Substitutions in an antibody Fv designed against a bacterial phosphotransferase

The target was phosphoenolpyruvate--glycerone phosphotransferase from Salinicoccus.

Target sequence: MADILIISHSSKIAEGTKALVEQMAKDVTIHASGGVDGEIGTNIDQISEMLGSTGDDTICFYDIGSSLMNLEMAVEMYDGPHSVHISKAPLVEGSFLAGVESSVGTGTEDILEKLDEMKK

Starting heavy (HC) and light (LC) variable domains, each numbered sequentially: VH: QVQLQQSGAELMKPGASVKISCKATGYNLGWFKNEWVKQRPGHGLEWIGEILAVLEVINYNEKFKGKATFTADTSSNTAYMQLSSLTSEDSAVYYCARLEVNKLGVLGYWGQGTSVTVSS VL: DIKMTQSPSSMYASLGERVTITCKASQDIEDRLSWFQQKPGKSPKTLIYRASELMDGVPSRFSGSGSGQDYSLTISSLEYEDMGIYYCLQSVRMPHTFGSGTKLEIK

Predicted structure:
């Protein structure tokens, strides 16, 4: 069952998106990362720590393009046993779809295909 | 309390179209996958496809593309399946069902079925 | 498409008898298998999900087992109310596909 990682410059956006997806996908592990010391920003160390604690293949979502840089670096540094994928689907809609799909047992490859059909 | 109520039996002529409704009670239909299943005597059960209405995500079994069309009206909490260009092979009982989230894709709630008979 | 081969297609059994129905998938379905019971004139009812997990309200005489490609539904002691048609379903890949069904009749 694929894990979900939600990255935003805002901790409120990241945690709020996680909370929304959790309403439908309670069996799916969802990680949320956002903000730096209560301010807007992203934290590559926090992202890397979350990737290191994943229990399965992980699909990552981001909101603003500058969040992507830190996410890409963390994914590149990831040396664990699972696959890690960055989706370009919209943060809220994409993570919600991925959560529902993962929760109903859809495999990671099929989820990624569906996410690729969700254009911004 | 969760219920799916389908429209009544239909007697149709070849070449016509029919629209089957599936009204949900006790939950918000658009936030769950609604599944459609065909049952012909002696041919068992066939998965037609599914709709996740709030994201406008629809998946068809390739066998039924062009035959079946899914829509939903979230304001009336109702899903629809239209069958086009009816033939005797479309004579069947059609079910809608809700895919249960958090149970790896179990069909936990079924409608009562809609019988469609296509006369020769 | 993943093909589900279900056996037997029909059977007669006595009250109290142990009944086993099998489904074989054409590839590994990762335990994403459900079992359904359909009584005459009724819609299907899900009995088992995730290969071995009982739905709420399903009697404990029903059990599911198997992994990979090979799965079984067992009724430990057949009761009159268990008459009907049983189906398996894989939900790991689209299109989702059903077994052909097993009609269970009581002598």

All structures and binding effects described here were predicted by computation, not measured.

The first variant combined HC W31Y, L104W and G105M. In the starting design, the initial baseline, HC W31 rested on target F96, HC L104 shared a backbone hydrogen bond with target S103, and HC G105 grazed target S103 and V104. The variant was predicted to be a far worse binder. No reliable pose emerged, so no contacts could explain the loss.

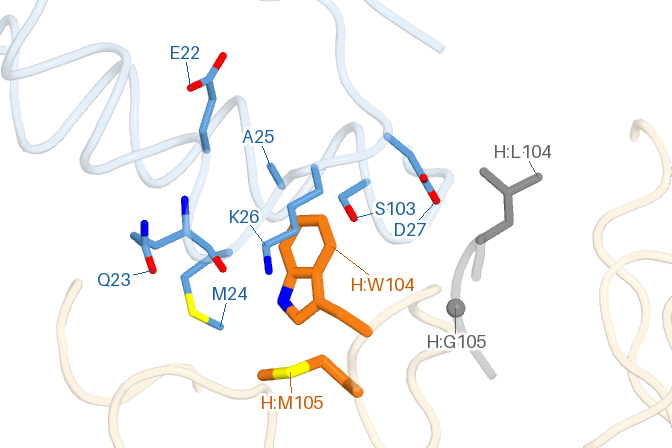
HC L104W and G105M overlaid on the baseline pose near target M24 and S103, with old side chains gray, new ones orange and target residues blue. The close-ups each come from a single predicted structure, whose polar contacts are dashed; some don't hold up in repeat predictions, and the text doesn't count them.

HC L104I changed only the leucine whose backbone bonded to target S103. With it, the design ranked below the baseline in predicted binding. Isoleucine lay against target V104 and G105, but the backbone bond disappeared, as did a salt bridge from LC R93 to target D110. Branching next to the backbone may have shifted the loop.

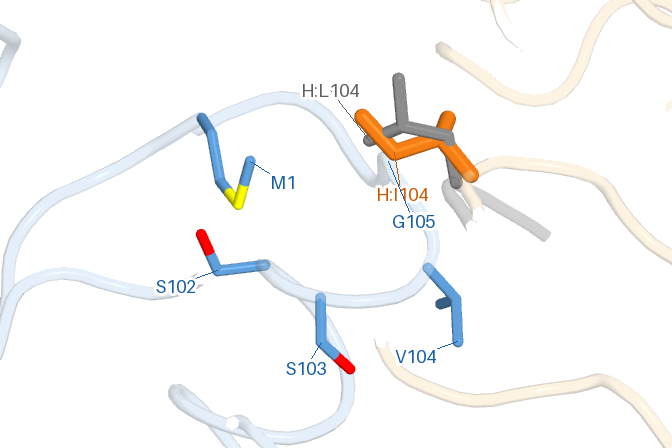
HC L104I beside target S103, V104 and G105.

Next came HC L52V, HC N59A and LC R32A. HC L52 had brushed target L97, HC N59 had brushed target E101 and K114, and LC R32 had pressed against target G105, hydrogen-bonding to its backbone. When these substitutions were applied, computed binding fell sharply. Without a dependable pose, their effects could not be separated.

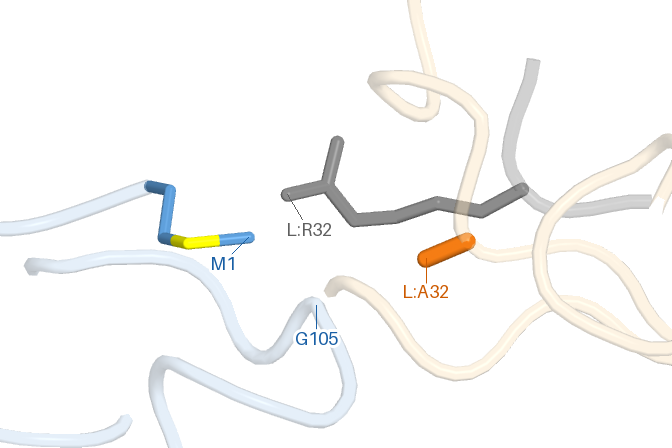
LC R32A beside target M1 and G105.

HC L55F enlarged a leucine nestled against target E93, F96 and L97. The substitution was predicted to be strongly affinity-reducing. No clear binding mode remained, suggesting that this helical surface accommodated leucine but not a larger, rigid ring, even a hydrophobic one.

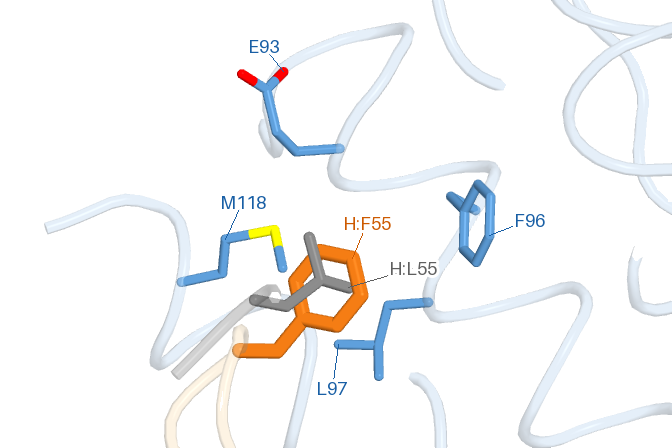
HC L55F beside target E93, F96 and L97.

Another variant carried HC K33P, V101F and N102G. HC K33 had formed a salt bridge with target E101, HC V101 had touched target M24, and HC N102 had hydrogen-bonded to target S103 and the backbone of target M24, K26 and D27. As modeled, the combination severely impaired binding. The pose was uncertain, but removing two polar anchors while adding bulk was a plausible cause.

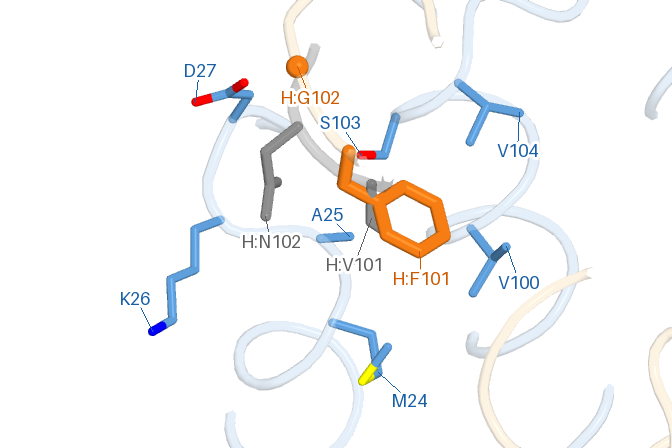
HC V101F and N102G overlaid on the baseline pose near target M24, K26, D27 and S103.

HC L99R replaced a leucine lying against target V104. The prediction pointed to a gain in affinity, and this variant became the baseline. Arginine kept the contact, presumably through its hydrocarbon stem. HC N59 gained a hydrogen bond to target K114, while HC N102 lost its contacts with target K26, a trade that did not clearly explain the improvement.

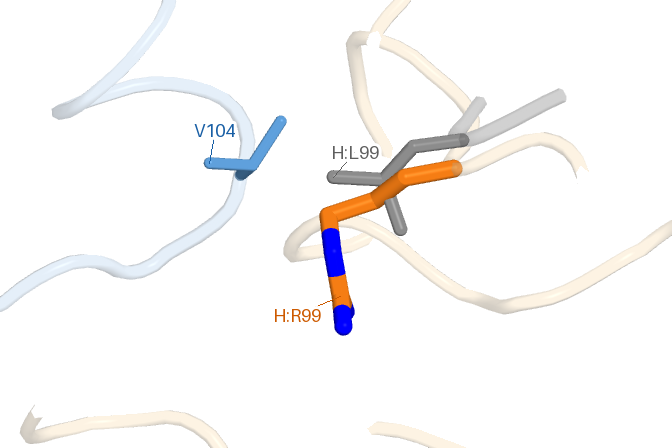
HC L99R beside target V104.

LC R32G removed the side chain that covered target G105 and bonded to its backbone. This variant was a worse predicted binder than the baseline. Glycine made no lasting target contact, and that loss apparently outweighed the return of the bond between HC N102 and target K26.

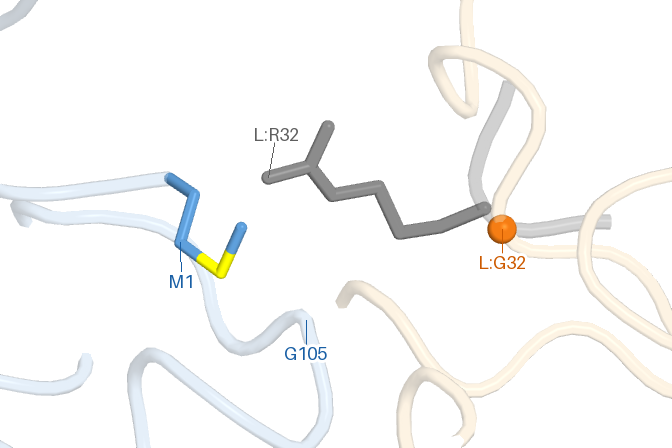
LC R32G beside target M1 and G105.

HC L52V was then combined with LC R32K and V92Y. HC L52 had skimmed target L97 and V100, LC R32 had held target G105, and LC V92 had shared a backbone hydrogen bond with target G107. The design ranked far below the baseline in computed binding. It yielded no trustworthy pose, leaving the cause unresolved.

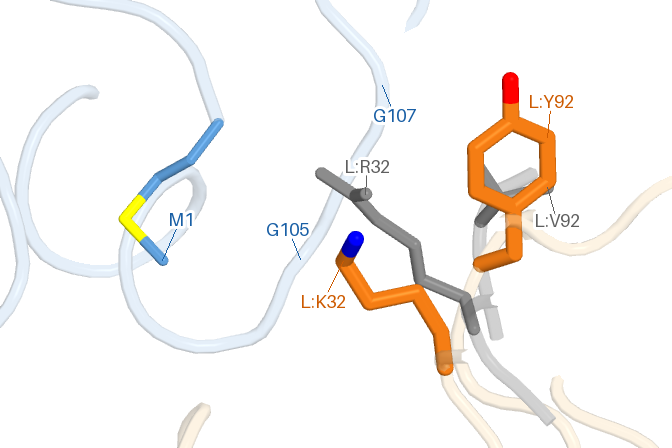
LC V92Y and R32K beside target M1, G105 and G107.

The next variant introduced HC L55R, N59Y and N102L. In the baseline, HC L55 sat against target E93, F96 and L97, HC N59 bonded to target K114, and HC N102 lightly touched target D27 and S103. Predicted binding dropped steeply. No convincing pose was found; placing a charge on a largely hydrophobic patch may have contributed, as may losing two amide side chains.

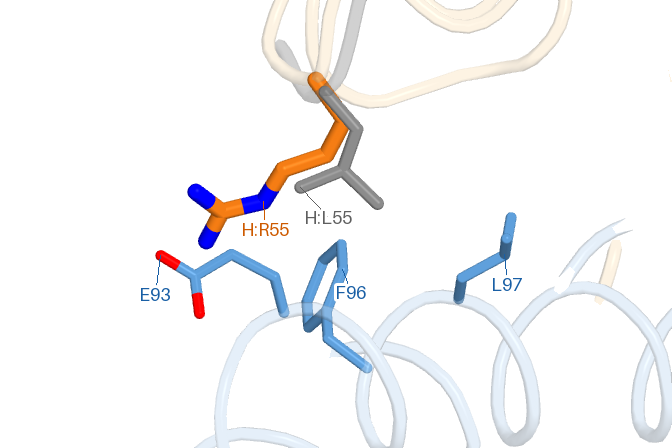
HC L55R overlaid on the baseline pose near target E93, F96 and L97.

HC E50G, L52N and G105E followed. HC E50 had lain near the like-charged target E101, while HC L52 had grazed target L97 and V100, and HC G105 target S103 and V104. The set was computed to be strongly affinity-reducing. With no settled pose, one could only suspect that polar groups beside hydrophobic residues cost more than relieving the repulsion gained.

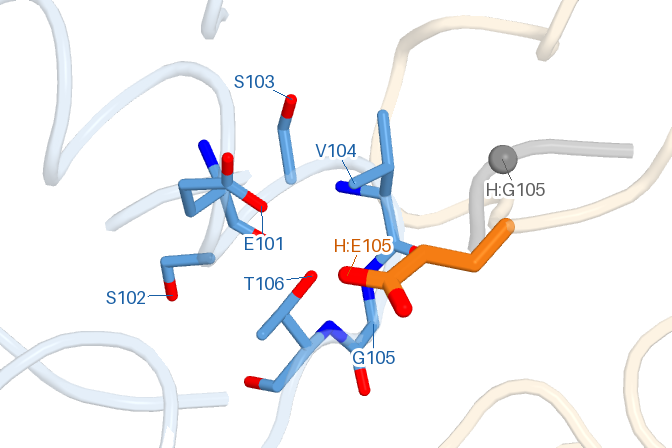
HC G105E overlaid on the baseline pose near target E101, S103 and V104.

Another variant joined HC F32V, E100I and L104I. HC F32 had leaned on target M24, HC E100 had just reached target V104, and HC L104 had contacted target M1 and G105. In the model, these changes appeared to impair binding greatly. The complex was too uncertain to interpret, although HC L104I had already been unfavorable alone.

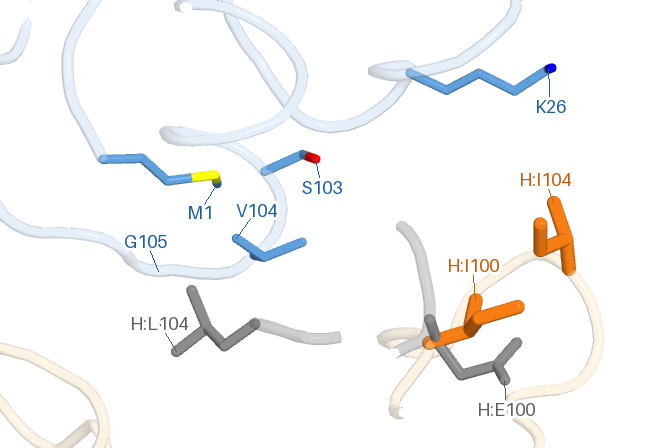
HC L104I and E100I overlaid on the baseline pose near target M1, V104 and G105.

LC V92Y was then tried alone, at the residue paired through its backbone with target G107. The predicted result was a gain in affinity, and the substitution joined HC L99R in the baseline. Tyrosine kept the bond and also lay against target G107, probably because glycine leaves room for a ring to approach. HC N102 regained contact with target A25 and bonds to the backbone of target M24 and K26. The earlier loss with LC V92Y therefore seemed to depend on its companion substitutions.

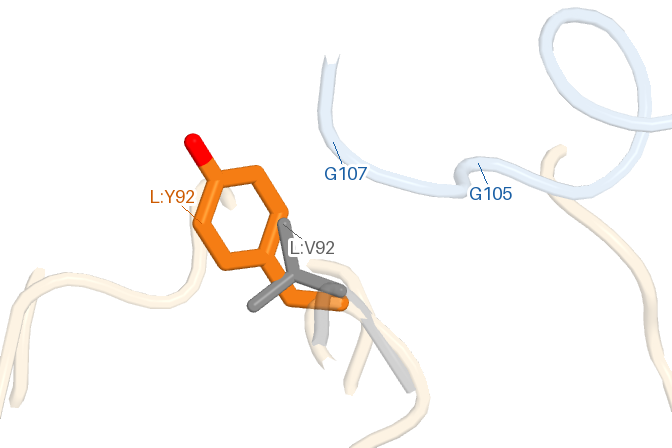
LC V92Y beside target G105 and G107.

HC E100N neutralized a residue in only marginal contact with target V104. With it, the design ranked below the baseline in expected binding. Asparagine found no stable target partner. HC V101 gained contacts with target K26, and HC K33 with target V100, but HC N102 lost those it had just recovered. The glutamate may have helped to shape the loop.

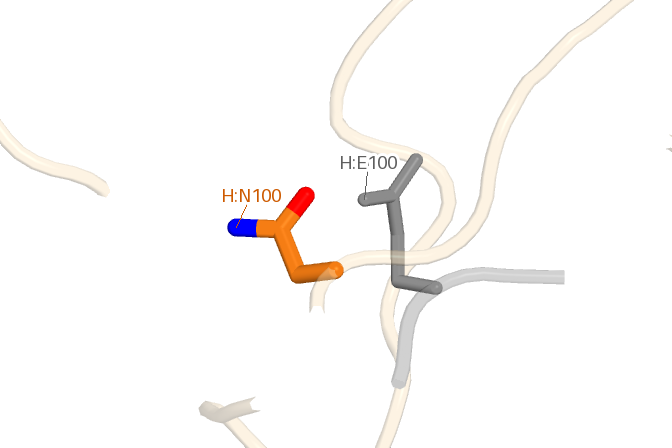
HC E100N, with no target residue near enough to be drawn.

HC L104F was combined with LC R32Q and M94T. HC L104 had bonded through its backbone to target S103 and touched target G105, LC R32 had covered and bonded to that glycine, and the LC M94 backbone had bonded to target D110. Predicted binding went up, and all three substitutions were carried forward.

Phenylalanine kept the bond to target S103 and reached target M1, while glutamine still covered target G105 without a hydrogen bond. Threonine retained the backbone bond and added hydrogen bonds to target D110 and K114, its hydroxyl plausibly suiting this charged patch. Target K114 exchanged its bond with HC N59 for a salt bridge with HC E50, though it also neared the like-charged HC K33. Some HC contacts with target A25 and D27 were lost. No single substitution could be credited.

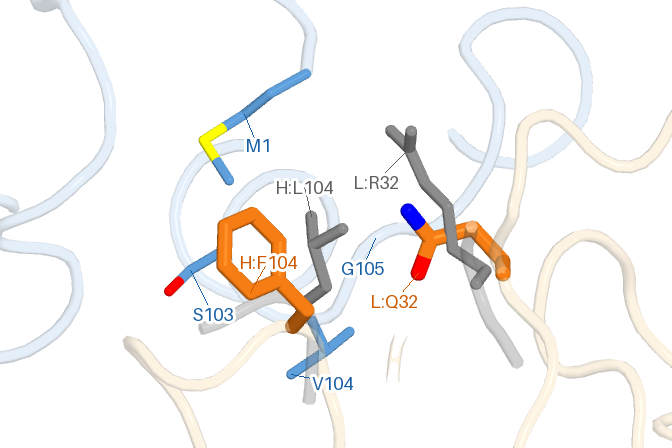
HC L104F and LC R32Q beside target M1, S103 and G105.

This variant was the best overall, with far better predicted binding than the starting design. It carried HC L99R and L104F together with LC R32Q, V92Y and M94T.

Final sequence: VH: QVQLQQSGAELMKPGASVKISCKATGYNLGWFKNEWVKQRPGHGLEWIGEILAVLEVINYNEKFKGKATFTADTSSNTAYMQLSSLTSEDSAVYYCARREVNKFGVLGYWGQGTSVTVSS VL: DIKMTQSPSSMYASLGERVTITCKASQDIEDQLSWFQQKPGKSPKTLIYRASELMDGVPSRFSGSGSGQDYSLTISSLEYEDMGIYYCLQSYRTPHTFGSGTKLEIK

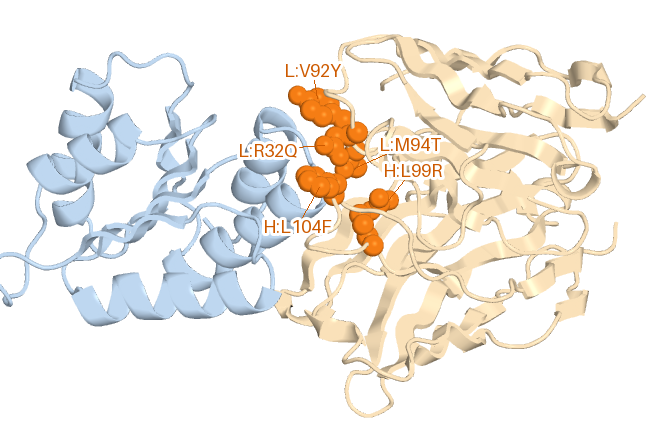
The final complex, with the target pale blue, the binder pale orange and the substituted side chains as orange spheres.

Taken together, the predictions favored hydrophobic cover for the target helices: aromatic HC W31 and F32 and aliphatic HC L55, V57 and V101 over target M24, F96 and L97, with the long HC R99 against target V104. They also favored close engagement of the target's backbone, through the amide of HC N102 along target M24 to D27, aromatic HC F104 at target S103, and aromatic LC Y92 at target G107. LC position 32 appeared to need enough length to reach target G105, but not a charge. Charged target residues were met by polar partners: HC K33 for target E101, HC E50 for target K114, LC R93 for target E113, and LC T94 for target D110 and K114.

The predictions disfavored phenylalanine at HC 55, isoleucine at HC 104, asparagine at HC 100 and glycine at LC 32. Variants replacing HC L52, N102 or G105 also fared poorly, but those substitutions always came with others, so the case for preserving each residue was less certain.